The surface that this binder covered on the antitoxin SocA of Caulobacter vibrioides combined a helical patch of hydrophobic and polar side chains, edged by arginines, with a loop rich in valine and proline.

The target sequence: MPPLTQDPQSVDARAVANLLLDKAAALDIPISNLALQKLLYFAHGRFLVDKGRPLVNGFFEAWKFGPVHPVVYRCFSANGPKYIINRAIKKDILSGLHIIVSPPRDQDIHEGIERVLLTMGRMSASQLVAVSHASGGPWDVIANGPGTNLGLGLRICDKVIKDRFRFQKVSVSVPPGLGDTLEEAPPS

The starting design, a helical minibinder of 65 residues: MKFFKKFFKGWSKEELEEFAKEFQEWSEFYKKSMKKHPGLFDKDDKEFFKDMQEMYKELQELLKQ

A model of the two together, with the target as the first chain:
């Protein structure tokens, strides 16, 4: 199997997150930070399989409740478990003002985000976590596999995601007691 | 019930019932999405839905106990 290499055309994860939030709002789908992380991960994994390139730059980590993009997480962490109403911002160097990170215009990205919202966008927190924890899937092998024992960290690299993105054959584990408004648990 | 009996180990009946309700709501949404946007859904999307339906059948068997 050929190794995945970094695709120079991958886009700012904050821009893709803002696109997802815009499209979800247009569909009347409320999105928490936990849901955002899972939906971005699923869109990213599907994009790797379908298009052979990453949807977002940066990396996902294997946190307690599934994959998280730490850069995107931090943009929305002030919301806690509440639905997101804000957008990721950046400081514009020329003006010195904080501006909204512009969503990408790429049509393949738009279609990928629309697909993930129309399939998984109304899943509950418990359902999203359950699918992300699929046995033998990308999260499972990092969180519970040999790399954990060797101290290789939490990173779920794009090769692992592409190679193990198998949500058609779900074998899942979900921690008991997940509720309606689940909040991410960053690693200690 | 080969996949999901271990998955639901330790869950209360109330938690199982809540998950079943969430599943039905999501399933109706997915069906509406497929009808409204048929060109967006491929074979992998349909297989995913089928796998989730199998999980739901196992959940219903547990709720009968």
């Amino acid at each position: 199997m050929p190794p995945l290499t970094q695709d120079p055309q991958s886009v700012d994860a904050r821009a893709v997150a803002n696109l997802l939030l815009d499209k979800a709002a247009a569909l009347d789908i409320p999105i928490s930070n936990l849901a955002l992380q899972k939906l971005l991960y699923f869109a990213h994994g599907r994009f790797l399989v379908d298009k052979g390139r990453p949807l977002v730059n940066g990396f996902f980590e294997a946190w307690k409740f599934g994959p998280v993009h730490p850069v995107v997480y931090r943009c929305f962490s002030a919301n806690g478990p509440k639905y997101i109403i804000n957008r990721a911002i950046k400081k514009d160097i020329l003006s010195g003002l904080h501006i909204i990170v512009s969503p990408p215009r790429d049509q393949d990205i738009h279609e990928g985000i629309e697909r993930v919202l129309l399939t998984m966008g109304r899943m509950s927190a418990s359902q999203l976590v359950a699918v992300s924890h699929a046995s033998g899937g990308p999260w499972d092998v990092i969180a519970n596999g040999p790399g954990t024992n060797l101290g290789l960290g939490l990173r779920i690299c794009d090769k692992v995601i592409k190679d193990r993105f198998r949500f058609q054959k779900v074998s899942v584990s979900v921690p008991p007691g997940l509720g309606d408004t689940l909040e991410e648990a960053p690693p200690s | 019930m080969k996949f999901f009996k271990k998955f639901f180990k330790g869950w209360s009946k109330e938690e199982l019932e809540e998950f079943a309700k969430e599943f039905q709501e999501w399933s109706e949404f997915y069906k509406k999405s497929m009808k409204k946007h048929p060109g967006l859904f491929d074979k992998d999307d349909k297989e995913f839905f089928k796998d989730m339906q199998e999980m739901y059948k196992e959940l219903q068997e547990l709720l009968k106990q």

Nothing was measured experimentally; all structures and binding effects were computational predictions. Each step made replacements in the working design, meaning the best one so far.

The first step was F19T+D45Q, and the predicted verdict was strongly destabilizing for binding. In the binder's second helix, F19 had rested on target Q127, while D45 in the third had formed a salt bridge with target R46. The variant could not be placed reliably on the target, so neither replacement could be singled out.

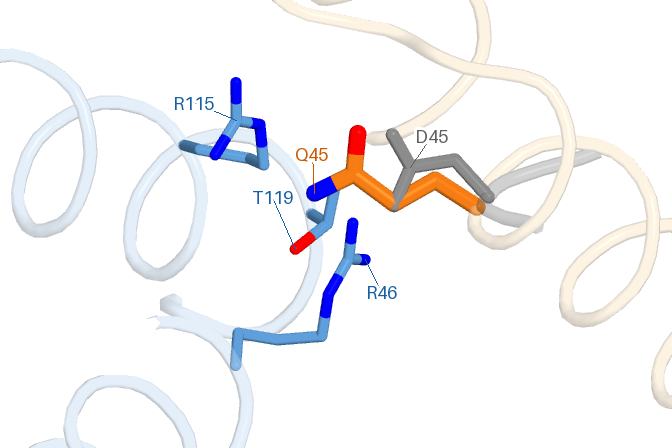
D45Q is shown near target R46, R115 and T119, with the old side chain gray, the new one orange and target residues blue. Only one of the repeated predictions is pictured each time, with dashes for its possible hydrogen bonds; the text goes by what most predictions agree on, which may be fewer bonds.

As a result of D51G, predicted affinity roughly held. This third-helix aspartate had only grazed target F167, K169 and V170, and glycine merely brushed Q168, so there was probably little to lose. The starting design stayed.

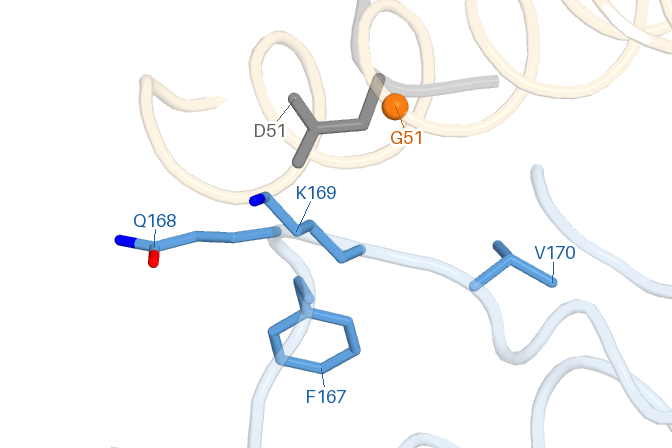
D51G is shown beside target F167, Q168, K169 and V170.

Next came F41S, whose modelled binding was on par with that of the working design. The binder's loop phenylalanine had lain against target L118 and T119, whereas serine scarcely reached R115. New hydrogen bonds elsewhere, to target S173 and V174, may have compensated. The replacement was not kept.

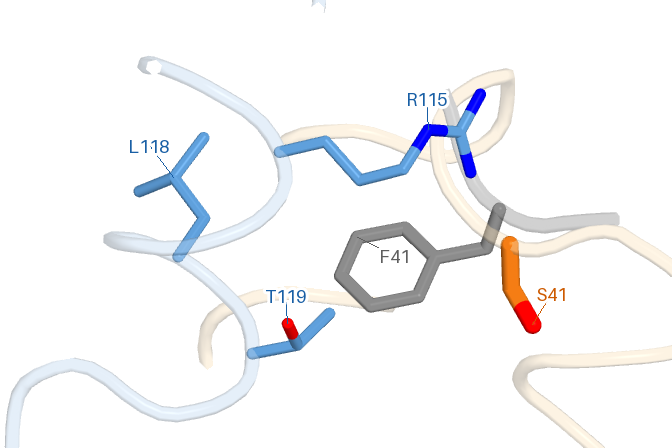
F41S is shown with target R115, L118 and T119.

Benchmarked against the working design, F23L+Y30Q+D42W ranked lower for predicted binding. In the second helix, L23 settled against target Q127, and Q30 exchanged packing on target T119 for a hydrogen bond to the backbone of L118. In the binder's loop, W42 leaned on target R115, giving up a salt bridge to R46. The whole binder also shifted, obscuring the cause.

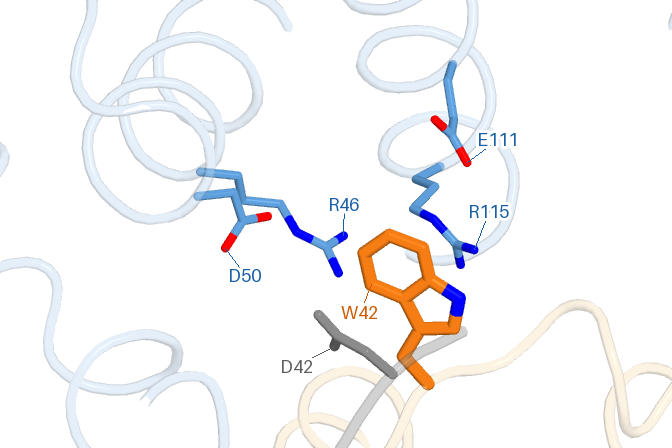
D42W is shown among target R46, D50, E111 and R115.

The thing to know about W11I is that it strengthened the predicted interaction. Tryptophan in the binder's first loop had covered target V174 and P176, while isoleucine touched only P176. Contacts alone did not explain the gain, though a smaller hydrophobic group may have fitted the target loop more easily. W11I entered the working design.

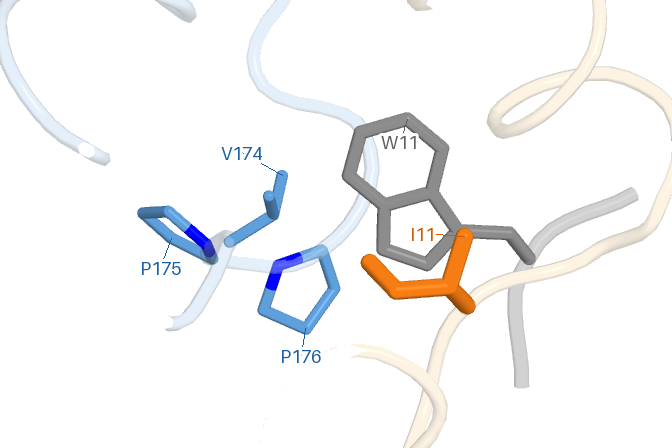
W11I is shown beside target V174, P175 and P176.

Modelling suggested that F19W+D44Y enhanced recognition of the target. The larger ring of W19 kept target Q127 and also reached S126, A130, V172 and P176. In the third helix, D44 had sat near the like charge of target D50, whereas Y44 lay against target R46, F165 and R166. Broader packing and relief of repulsion were both plausible contributors, and both replacements were carried forward.

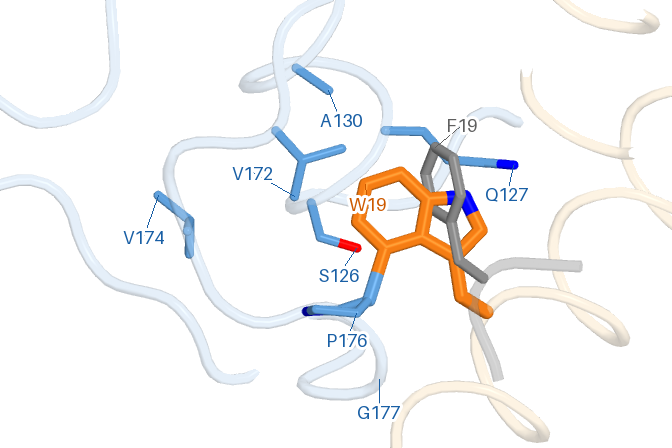
F19W is shown with target S126, Q127, A130, V172 and P176.

For Q24E+F48M+M55L, the computed verdict was slightly stabilizing for binding. Position 24, in the second helix, made no lasting target contact in either form. In the third helix, flexible M48 kept target M120 and M123 and exchanged V131 for F167, while position 55 moved from target V170 to V172. The hydrophobic fit may have improved, though no replacement was isolated. All three were kept.

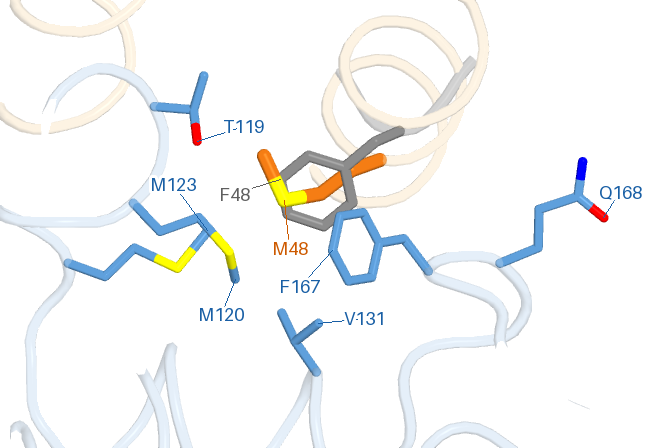
F48M is shown among target M120, M123, V131 and F167.

With D45N, predicted affinity stayed about level, and the working design was unchanged. Asparagine still rested on target T119 but lost the salt bridge to R46. That charge pair therefore seemed dispensable, which cast suspicion on F19T in the first step without proving it responsible.

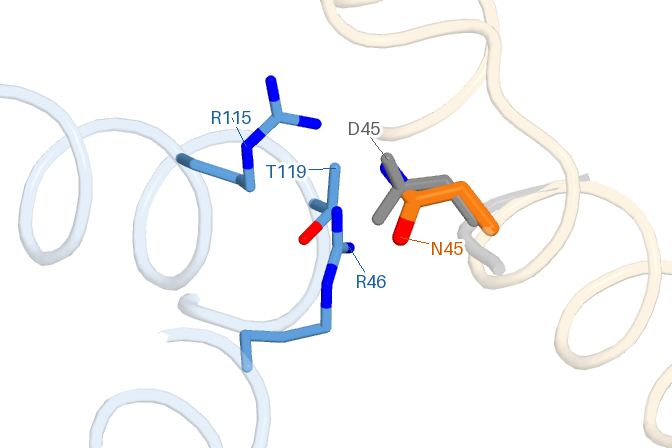
D45N is shown near target R46, R115 and T119.

The Y30N variant was assessed next, and its computed binding was far weaker than that of the working design. Tyrosine had packed against target T119; asparagine did too, and added a hydrogen bond to its backbone. These local contacts did not explain so large a loss. The aromatic ring may have helped seat the binder, since contacts with the target loop also rearranged.

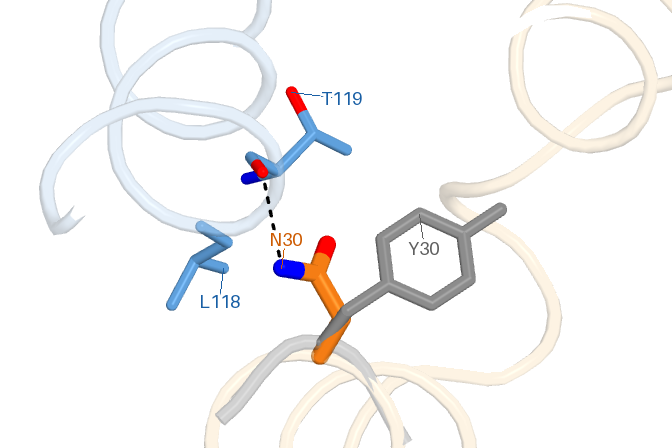
Y30N is shown beside target L118 and T119.

Set against the working design, D51A ranked higher for predicted binding and was adopted. By now, binder D51 touched target Q168 and V170 and hydrogen-bonded to the backbone of K169 and V170. Alanine gave up those bonds and nestled against target F167 and V170. A methyl group probably suited this hydrophobic spot better than a charge, offering packing and helix stability that glycine, tried on an earlier design, could not.

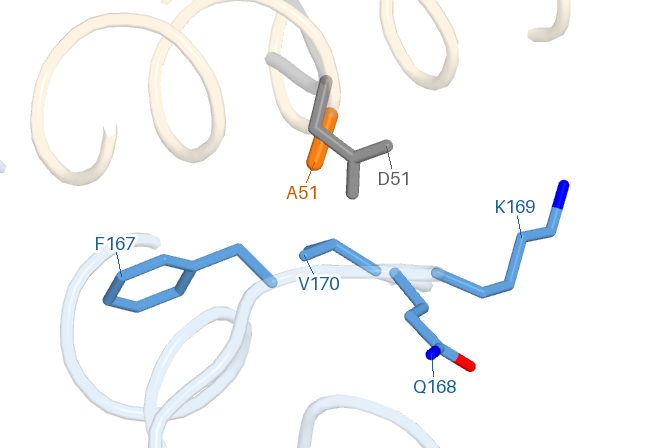
D51A is shown with target F167, Q168, K169 and V170.

The main point about F3L+E22D+D45Y is that it weakened the modelled interaction. In the first helix, L3 reached target S171, where F3 had lacked a steady partner. In the second, the shorter D22 still touched target S124 but lost glutamate's hydrogen bonds to S124, S126 and Q127. Binder Y45 traded the salt bridge for packing on target R46, R115, T119 and M120. The added packing apparently did not repay the lost polar bonds.

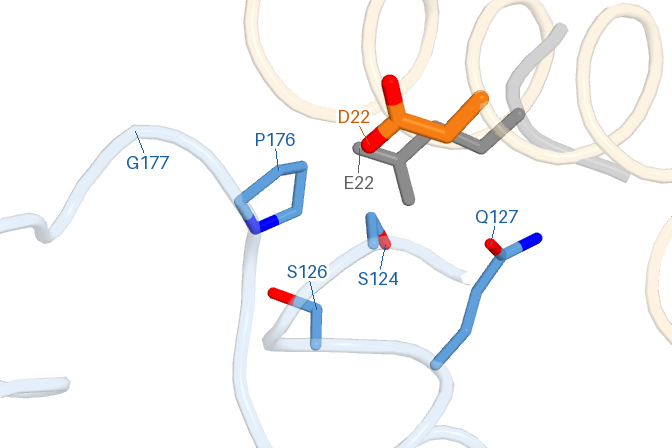
E22D is shown near target S124, S126 and Q127.

The model indicated that W26F+S33N hindered recognition of the target. Both positions lay in the second helix. F26 stayed against target M123 but lost tryptophan's hydrogen bond to the backbone of T119. N33, like serine, touched target L118 and bonded to its backbone, making position 26 the likelier cause.

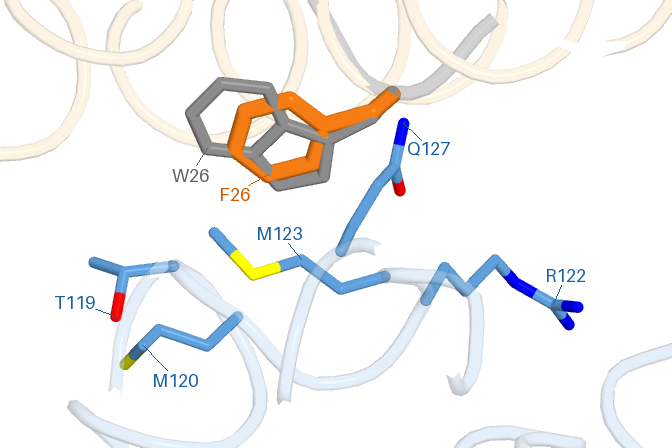
W26F is shown with target T119, M120, R122 and M123.

For W26F alone, the predicted verdict was destabilizing for binding, so the loss did not require S33N. Again, contact with target M123 survived while the bond to T119 vanished. Phenylalanine lacks the ring NH that tryptophan can offer a backbone carbonyl, which probably accounted for the difference.

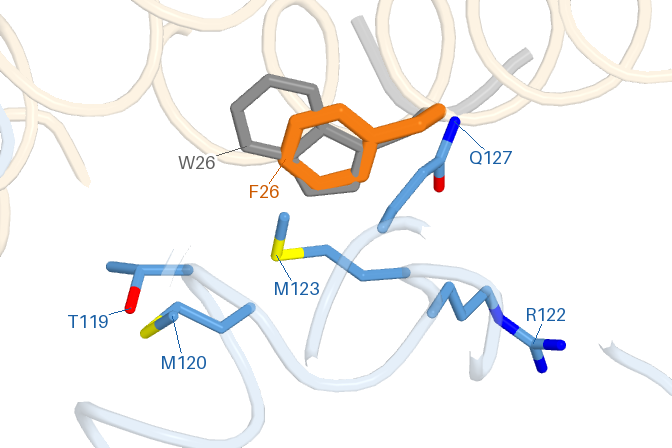
W26F is shown beside target T119, M123 and Q127.

Following L40Y, expected affinity was essentially unchanged. This binder loop position kept its backbone hydrogen bond to target R115 and its packing on R115 and L118, while tyrosine added contact and a hydrogen bond with target E114. Competition from water may have made that bond worth little. Leucine was retained.

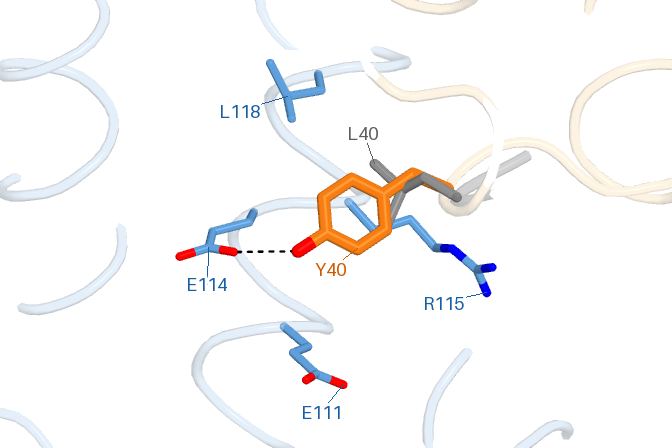
L40Y is shown near target E114, R115 and L118.

When Y44N was assessed, its predicted binding was weaker than that of the working design. Tyrosine had spanned target R46, V49 and F165, but asparagine reached only R46. Since both side chains are neutral, the ring's packing appeared to matter beyond simply removing the original negative charge.

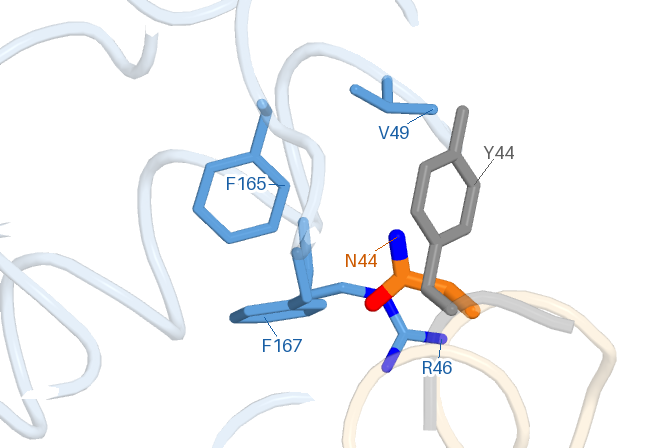
Y44N is shown with target R46, V49, F165 and F167.

Compared with the working design, E22D+D45Y ranked far lower for predicted binding. Binder D22 again lost the hydrogen bonds around target S124, and Y45 again spread over target R46, R115, T119 and M120 without a salt bridge. The milder loss when F3L was included suggested that leucine had cushioned the damage, but the effects of E22D and D45Y remained unseparated.

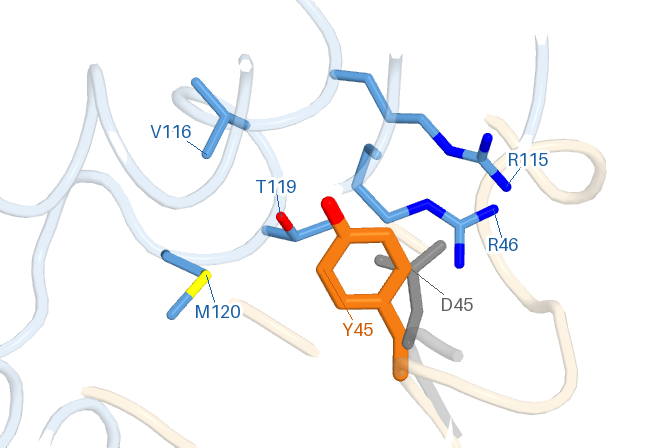
D45Y is shown among target R46, R115, T119 and M120.

The best design overall carried W11I+F19W+Q24E+D44Y+F48M+D51A+M55L. Its predicted binding was far better than that of the start, and its interface was modelled with confidence.

Its sequence: MKFFKKFFKGISKEELEEWAKEFEEWSEFYKKSMKKHPGLFDKYDKEMFKAMQELYKELQELLKQ

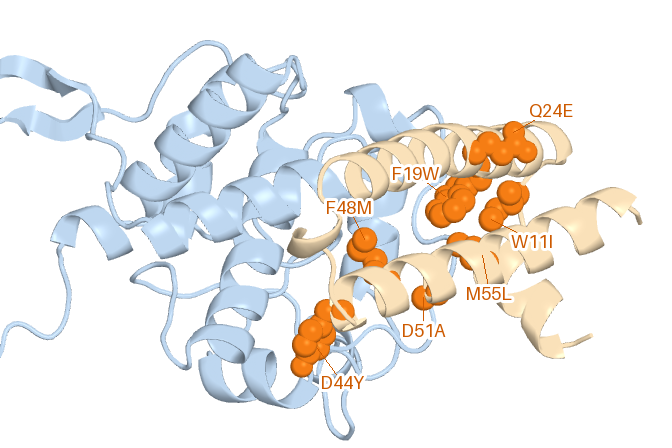
The final complex is shown with the target pale blue, the binder pale orange and side chains that differ from the start as orange spheres.

Taken together, the predictions favored an interface carried by the binder's second and third helices. Against target T119 and M123, they preferred tryptophan at 26, with its hydrogen bond donor, and tyrosine nearby at 30. Over target R46, V49 and F165, they preferred an aromatic ring at 44. Along the target's hydrophobic loop, they favored compact nonpolar side chains, with alanine at 51 and isoleucine at 11. Tryptophan at 19, methionine at 48, leucine at 55 and a glutamate at 22 long enough to bond with target S124 and S126 were supported only by combined replacements.

Binder positions 40 and 41 each tolerated the replacement tried, and 45 could lose its charge to asparagine. The predictions argued against small polar residues at 30 or 44, against phenylalanine at 26, and against the pairs F19T+D45Q and E22D+D45Y. An extra hydrogen bond was, by itself, no assurance of better predicted binding.